The target is a penicillin-binding C-terminal domain-containing protein from the Bacteroidota/Chlorobiota group.

Target sequence: MAPGVAALTAPPDTLRSSATTGTPLIRALPAQLNNKPVSRYVLLEAPALSGVAGRSFAWIPEGTTPGTHDVRFRAQHPNAEPDTLVLRIELTS

Starting nanobody, numbered sequentially along its chain: EVQLVESGGGLVQTGDSLRLSCAASGSTSILIVMAWFRQAPGKQRELVARVDQDGIPLYADFAKVRFTISRDTAKQTVYLQMSSLRPEDTAVYYCAVMRGLKAYWGQGTQVTVSS

The two are predicted to dock like this:
């Protein structure tokens, strides 16, 4: 199933994680998106005390209200247009 | 261990500007994020803005137009330039930094905006 199977208009990939207030979240990010290696992740929308090192996302959920928090990344590829990745985190107390 | 010292708060009038500063000292060689939060009486602490180690800022929606965050890596200092202040900006403003997997918080500086 060639081009007809491609999700050309599909929403960005969404990963899910759970976190608890008072405990840092560490999440490994994919090495590939859409069969292309990821050279760099850049945060587009993120909680205040969060960051990316290589392919690891880290979040310290201090000062953040429990509930659903979406983190958006731009995944850069060598010689290709970037992709968007969403990490949906359910933060509970 | 990281110590944070905030300054620049005070009492101002609607429409005024203020610049908050937060200087980090101690083990500051790898500060992933420096951020400003605020907490108004009876409300939960909320993000105002953050800036990462590459100088890329992220803002809360209410801050996008009127506030500018910046960081001086040589001084390990983060600034919040607040313009066109309104009474609803009245709050204690807290500096926070992320070093590795640990967060450090300042004592807070009061900003009060009168009519």
């Amino acid at each position: 199933m060639a081009p007809g199977v491609a999700a050309l208009t599909a929403p960005p990939d969404t990963l899910r994680s759970s976190a608890t207030t008072g405990t840092p979240l560490i999440r490994a990010l994919p090495a590939q998106l859409n069969n292309k290696p990821v050279s760099r992740y850049v945060l587009l929308e993120a909680p205040a005390l969060s960051g990316v090192a290589g392919r690891s996302f880290a979040w310290i959920p201090e000062g953040t209200t429990p509930g659903t928090h979406d983190v958006r990344f731009r995944a850069q590829h060598p010689n290709a247009e970037p992709d968007t990745l969403v990490l949906r985190i359910e933060l509970t107390s | 261990e990281v110590q944070l010292v905030e300054s620049g708060g005070g009492l101002v009038q609607t429409g005024d500007s203020l610049r908050l500063s937060c200087a980090a000292s101690g083990s500051t060689s790898i500060l992933i994020v420096m951020a400003w939060f605020r907490q108004a009486p009876g409300k939960q602490r909320e993000l105002v803005a953050r800036v990462d180690q590459d100088g890329i800022p992220l803002y809360a929606d209410f801050a996008k137009v009127r506030f500018t965050i910046s960081r001086d890596t040589a001084k390990q200092t983060v600034y919040l330039q607040m313009s066109s202040l309104r009474p609803e900006d009245t709050a204690v403003y807290y500096c926070a930094v992320m070093r590795g997997l640990k967060a450090y918080w300042g004592q807070g500086t009061q900003v009060t905006v009168s009519s």

Both the structures and the binding outcomes here are computed predictions, not measurements.

Could Lys102Thr weaken the interaction with the target? The binder's Lys102, in CDR3, only grazes the target's Ile60.

Result: Unlikely; predicted binding stays similar, and the starting design is kept. Threonine grazes Ile60 too, which suggests that lysine's length and charge add little. Some packing by the binder's Phe37 and Trp105 around the target's Glu62 and Gly63 disappears at no evident cost.

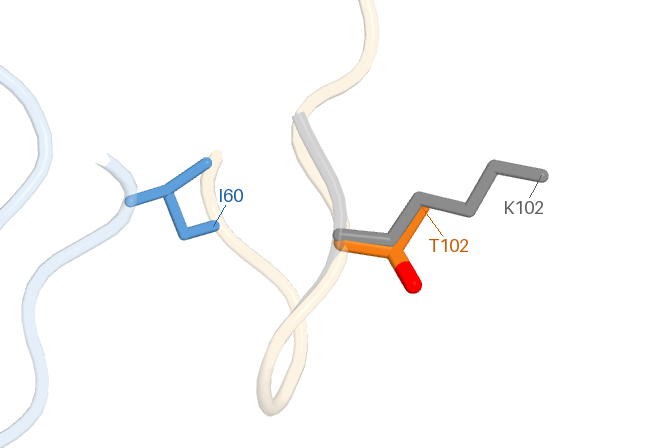
Lys102Thr beside the target's Ile60, with the old side chain gray, the new one orange and target residues blue. Each close-up shows one of several predicted models, with close polar atoms joined by dashes; some don't hold up in repeat predictions, and the text doesn't count them.

Does Leu58Phe raise, lower or preserve binding? The binder's Leu58, in CDR2, packs against the target's Glu45 and Ala46.

Result: It lowers predicted binding and is dropped. The model cannot place this candidate with confidence. A rigid aromatic ring may fit this spot less well than the smaller leucine.

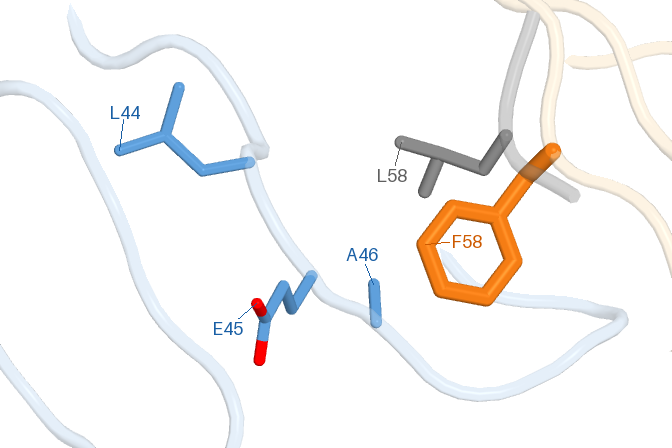
Leu58Phe near the target's Leu44, Glu45 and Ala46.

How does Lys102Val compare in affinity with the best design so far? It replaces the same CDR3 lysine that brushes the target's Ile60.

Result: It matches closely in predicted affinity and is not adopted. Valine also just brushes Ile60. Charged, polar and nonpolar side chains all fare alike here, probably because the contact is so marginal.

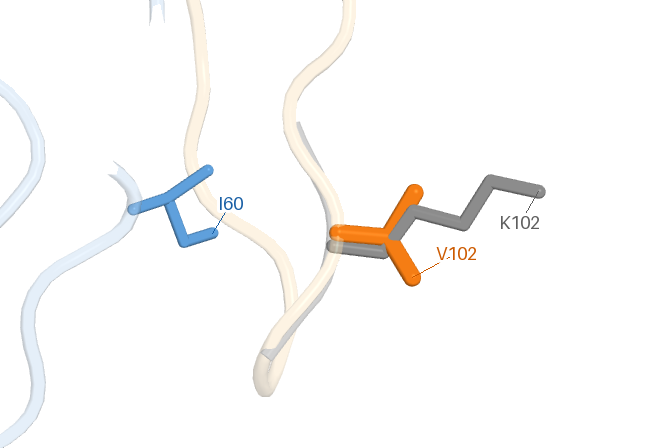
Lys102Val beside the target's Ile60.

Could Ala35Pro+Arg50Asn+Leu58Asp weaken the interaction? The binder's Ala35, in CDR1, lies just within reach of the target's Ala48, and Leu58 rests on Glu45 and Ala46. Its Arg50, in CDR2, packs on Ala48 and hydrogen-bonds to the target's Ser50 and to the backbone of Pro47, Ala48 and Ser50.

Result: Yes, predicted binding is far weaker, and the candidate is discarded. No reliable pose emerges. Asparagine may be too short for arginine's bonds, aspartate may repel Glu45, and proline may distort the fold, but these effects cannot be separated.

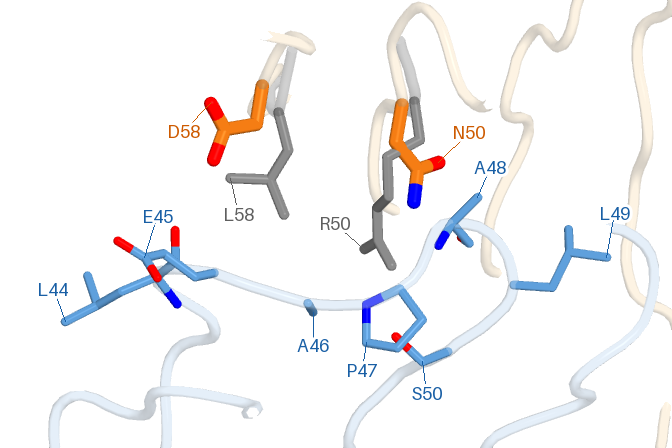
Arg50Asn and Leu58Asp laid onto the earlier design's pose, along the target's Leu44 to Ser50.

Does Ala35Tyr+Leu58Pro+Lys102Leu raise, lower or preserve binding? The binder's Ala35 and Lys102 lightly touch the target's Ala48 and Ile60, respectively, while Leu58 packs on Glu45 and Ala46.

Result: It lowers predicted binding sharply and is dropped. The binder's placement becomes uncertain. Position 102 has tolerated other changes, so crowding by tyrosine or backbone strain from proline seems more likely, though neither is tested alone.

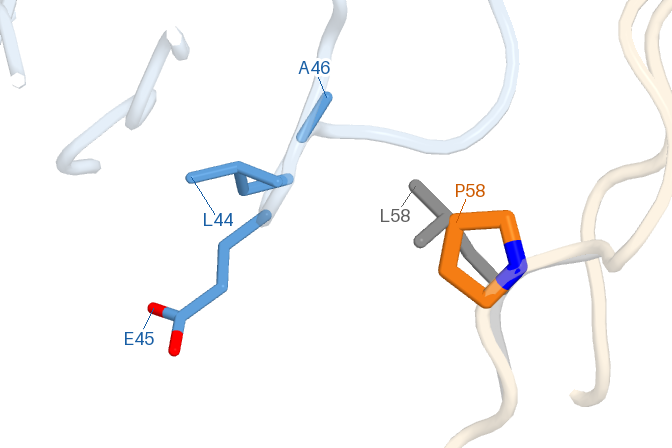
Leu58Pro laid onto the earlier design's pose, near the target's Leu44, Glu45 and Ala46.

How does Gly100Ser compare with the best design so far? The binder's Gly100, in CDR3, has only a glancing contact with the target's Ile60.

Result: Predicted affinity is about the same, so glycine stays. Serine keeps the glancing contact, while the binder's Trp105 stops packing on the target's Gly63. The loop appears to have room for a small side chain but gains nothing from it.

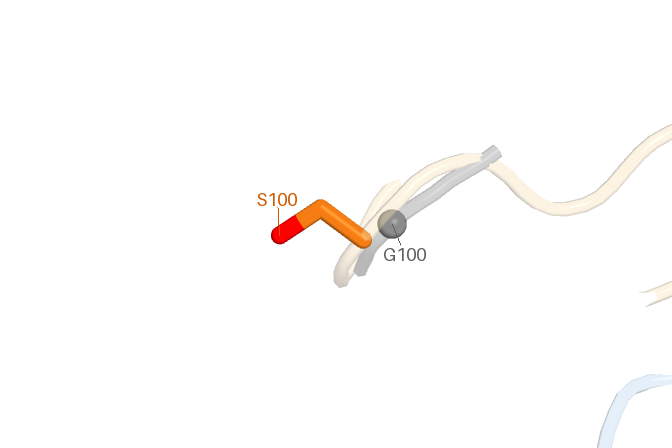
Gly100Ser, with no target residue close enough to be drawn.

Could Ile56Val+Pro57Ile+Leu58Gln weaken the interaction? In the binder's CDR2, Ile56 and Pro57 have no consistent target contact, and Leu58 packs on the target's Glu45 and Ala46.

Result: Unlikely; it is predicted to strengthen it, and all three mutations enter the best design so far. Gln58 keeps leucine's packing and adds a hydrogen bond to the Ala46 backbone. Val56 skims the target's Val42, Leu43 and Leu44, Ile57 makes no lasting contact, and the binder's Trp105 leaves Gly63. Glutamine's amide plausibly suits the exposed backbone, but the credit belongs to the set.

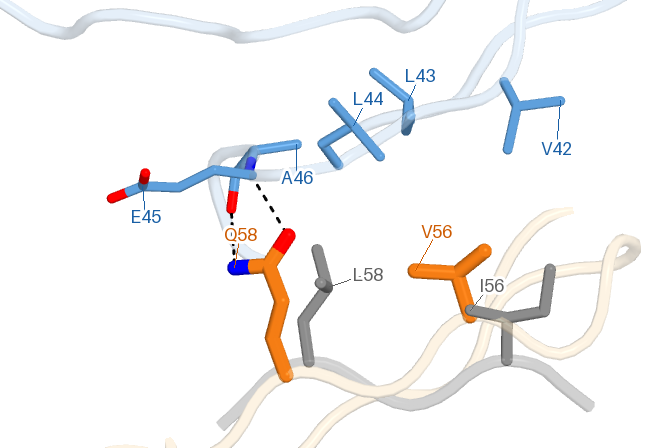
Leu58Gln and Ile56Val along the target's Val42 to Ala46.

Does Arg50Tyr raise, lower or preserve binding? The binder's Arg50 hydrogen-bonds to the target's Pro47, Ala48 and Ser50, largely through their backbone.

Result: It lowers predicted binding greatly and is rejected. No dependable complex is found. Arginine's guanidinium group can donate hydrogen bonds to several backbone carbonyls at once, an arrangement that tyrosine's hydroxyl probably cannot reproduce.

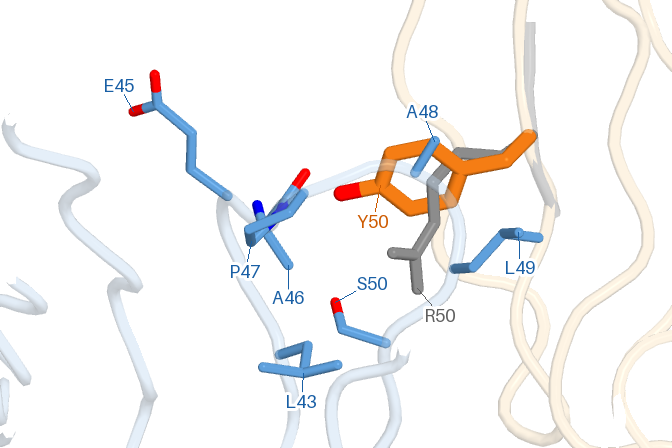
Arg50Tyr laid onto the earlier design's pose, near the target's Pro47, Ala48 and Ser50.

How does Ile32Leu compare with the best design so far? The binder's Ile32, in CDR1, packs against the target's Gly51.

Result: It comes out ahead in predicted affinity and is carried forward with the CDR2 mutations. Leucine also packs on Gly51, and the binder's Ala103 loosens its contact with the target's Ile60. The contacts do not explain the gain, though leucine's different branching may sit better against glycine's bare backbone.

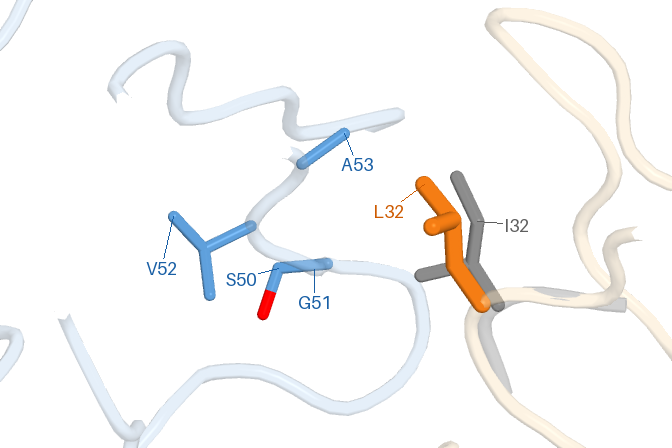
Ile32Leu beside the target's Ser50, Gly51, Val52 and Ala53.

Could Arg50Asn+Leu101Ile+Lys102Glu weaken the interaction? The binder's Arg50 bonds to the target's Pro47, Ala48 and Ser50. In CDR3, Leu101 packs on the target's Ile26 and Lys102 grazes Ile60.

Result: Yes, the modeled interaction is much weaker, and nothing is kept. The pose is too uncertain to read contacts from. Loss of arginine's hydrogen bonds is the likeliest cause, although the CDR3 mutations may contribute.

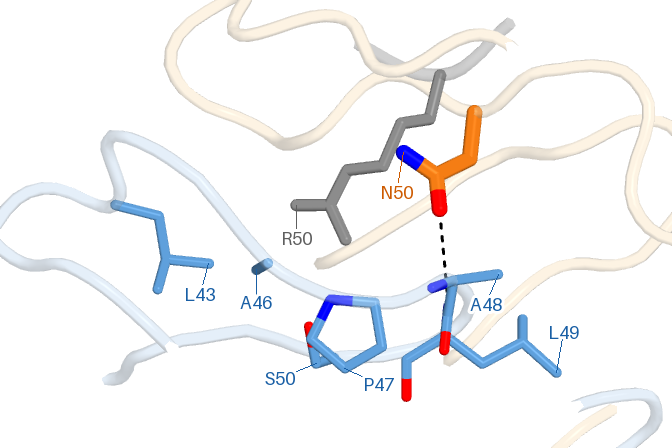
Arg50Asn near the target's Leu43 and Ala46 to Ser50.

Does Arg50Trp+Asp54Asn+Ala103Gly raise, lower or preserve binding? Besides Arg50 and its backbone bonds, this changes the binder's Asp54, in CDR2, which forms a salt bridge with the target's Arg40. Ala103, in CDR3, lightly touches the target's Leu49, Ile60 and Glu62.

Result: It lowers predicted binding by a wide margin and is dropped. The model settles on no convincing pose. Tryptophan lacks arginine's array of donors and asparagine lacks aspartate's charge, so both polar anchors may fail together.

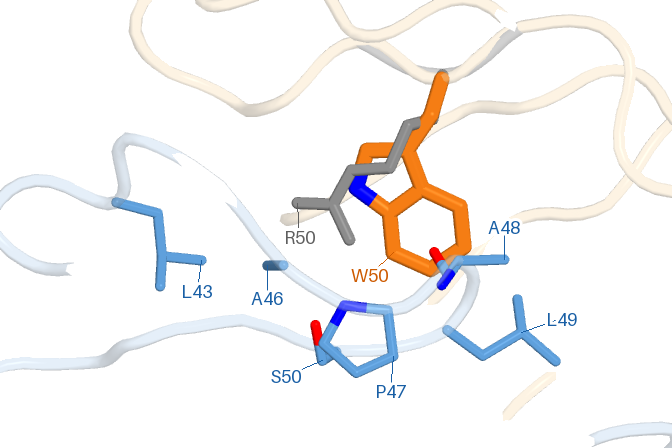
Arg50Trp laid onto the earlier design's pose, near the target's Leu43 and Ala46 to Ser50.

How does Val56Ile+Gln58Tyr+Ala103Gly compare with the best design so far? The binder's Val56 skims the target's Val42 to Leu44, and Gln58 packs on Glu45 and bonds to the Ala46 backbone. Ala103 brushes the target's Leu49, Ile60 and Glu62.

Result: It falls far short in predicted affinity and is discarded. Ile56 packs on Val42, Gly103 brushes only Leu49, and Tyr58 keeps Glu45 but loses the backbone bond. The binder's Arg50 lets go of Pro47 and Ala48 and packs on Leu43. New contacts from the binder's Gln44 to Thr65 and Ala96 to Leu49 apparently cannot compensate. The ring at 58 is suspect, given the phenylalanine result, but is not isolated here.

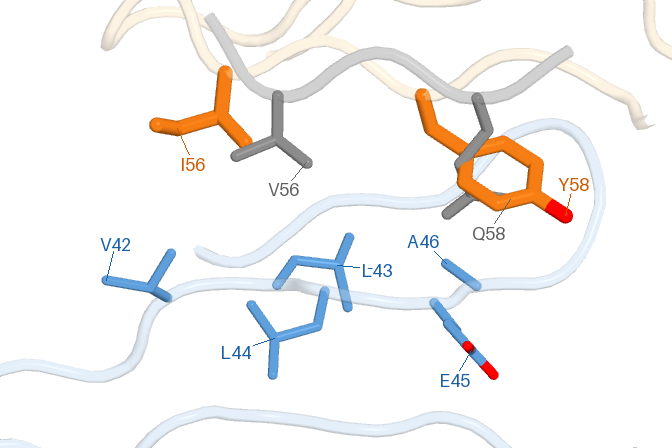
Gln58Tyr and Val56Ile along the target's Val42 to Ala46.

Could Asp54Trp weaken the interaction? The binder's Asp54 pairs its negative charge with the target's Arg40.

Result: Yes, it is predicted to weaken it, and aspartate stays. Tryptophan packs against Arg40, but the salt bridge is gone. Aromatic rings often pair well with arginine, yet here the opposite charge seems to be worth more.

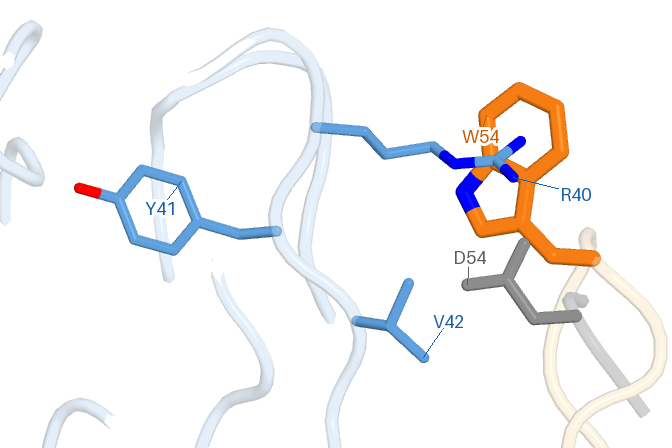
Asp54Trp beside the target's Arg40, Tyr41 and Val42.

Does Ala103Tyr raise, lower or preserve binding? The binder's small Ala103 makes only faint contact with the target's Leu49, Ile60 and Glu62.

Result: It lowers predicted binding steeply and is rejected. Tyrosine packs on Leu49 and Ile60 and bonds to the backbone of the target's Ala48 and Ser50, while the binder's Leu32 gains Ala53. However, the binder's Met98, in CDR3, loses Leu49 and Ile60, and Arg50 loses a hydrogen bond to Ser50. The ring seems to win its contacts by displacing more valuable ones.

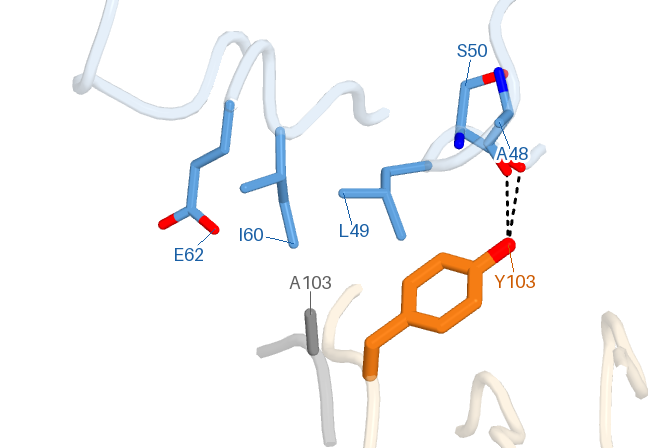
Ala103Tyr among the target's Ala48, Leu49, Ser50, Ile60 and Glu62.

How does Arg50Glu+Asp52Leu+Leu101Phe compare with the best design so far? The binder's Arg50 bonds to the target's Pro47, Ala48 and Ser50, its CDR2 neighbor Asp52 grazes Leu43, and Leu101 packs on Ile26.

Result: It falls well behind in predicted affinity and is dropped. Glu50 still packs on Ala48 but trades arginine's bonds for a bond to the Leu49 backbone. Leu52 brushes the target's Leu43 and Ser50, Phe101 packs on Ile26 and Ala58, and Ala103 regains Ile60. The Asp54 salt bridge breaks, and the binder's Trp105 packs on Glu62 instead of hydrogen-bonding to it. The added packing probably cannot repay these polar losses.

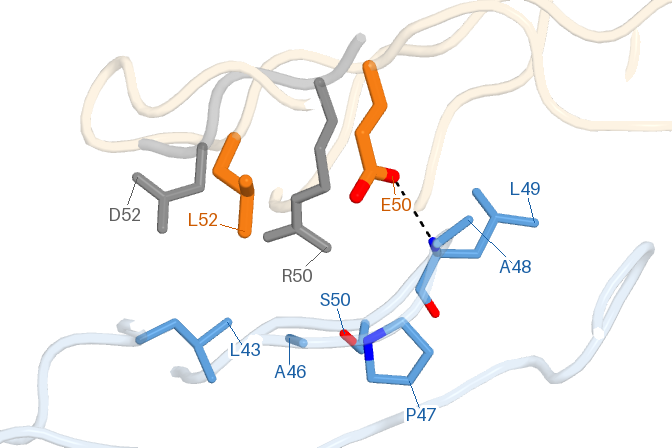
Arg50Glu and Asp52Leu near the target's Leu43 and Ala46 to Ser50.

Could Leu32Arg weaken the interaction? The binder's Leu32 rests on the target's Gly51.

Result: Yes, computed binding is weaker, and leucine stays. Arginine leaves Gly51 and only skims the target's Val52 and Ala53, although the binder's Ala103 packs on Ile60 again. This uncharged patch likely offers a long, charged side chain no good partner.

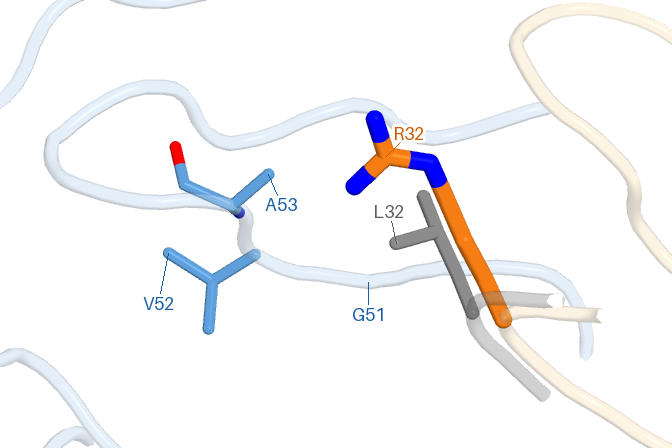
Leu32Arg beside the target's Gly51, Val52 and Ala53.

Does Arg50Ser raise, lower or preserve binding? The binder's Arg50 packs on the target's Ala48 and bonds to the backbone there and at Pro47 and Ser50.

Result: It lowers predicted binding drastically and is rejected. No trustworthy pose remains. Since both small serine and bulky tyrosine fare badly alone, the site probably needs arginine's combination of reach and hydrogen-bond donors.

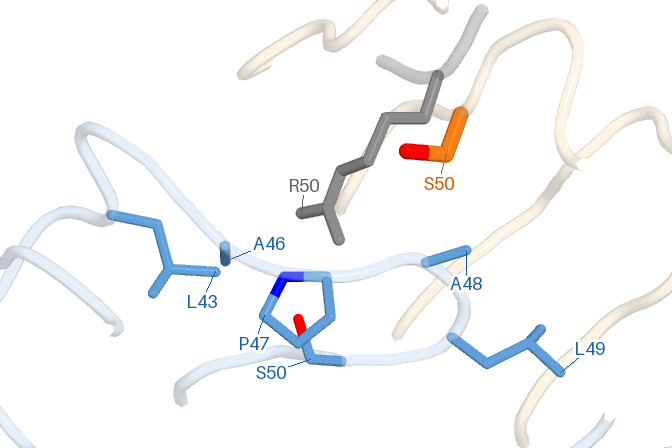
Arg50Ser near the target's Leu43 and Ala46 to Ser50.

The best design overall carries Ile32Leu+Ile56Val+Pro57Ile+Leu58Gln. It has a confidently modeled interface and is predicted to bind far better than the starting nanobody.

Final sequence: EVQLVESGGGLVQTGDSLRLSCAASGSTSILLVMAWFRQAPGKQRELVARVDQDGVIQYADFAKVRFTISRDTAKQTVYLQMSSLRPEDTAVYYCAVMRGLKAYWGQGTQVTVSS

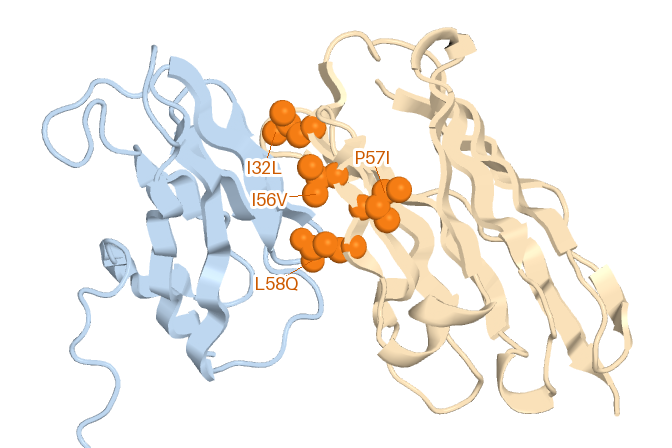
The whole final complex, with the target pale blue, the binder pale orange and side chains that differ from the start as orange spheres.

Against this target, the predictions favor above all an arginine at binder position 50, bonding to the backbone of the target's Pro47, Ala48 and Ser50. They also favor a negative charge at 54 opposite the target's Arg40, and leucine at 32 against Gly51. Glutamine at 58, tested together with Val56 and Ile57, offers both packing on the target's Glu45 and a bond to the Ala46 backbone.

Nonpolar side chains complete the modeled interface. The binder's Met98 covers the target's Leu49, Ser50, Ala58 and Ile60, and Leu101 meets Ile26. From the framework, Phe37 and Leu47 pack on the target's Ala48, while Trp105 hydrogen-bonds to Glu62. These roles rest on contacts, since none of these residues is mutated alone. Binder positions 100 and 102 tolerate the small substitutions tried, without benefit.

The predictions argue against replacing the binder's Arg50, putting arginine at 32, or placing aromatic rings at 54, 58 or 103. New contacts appear to be a poor trade when they disturb the existing hydrogen bonds, salt bridge or Met98 packing.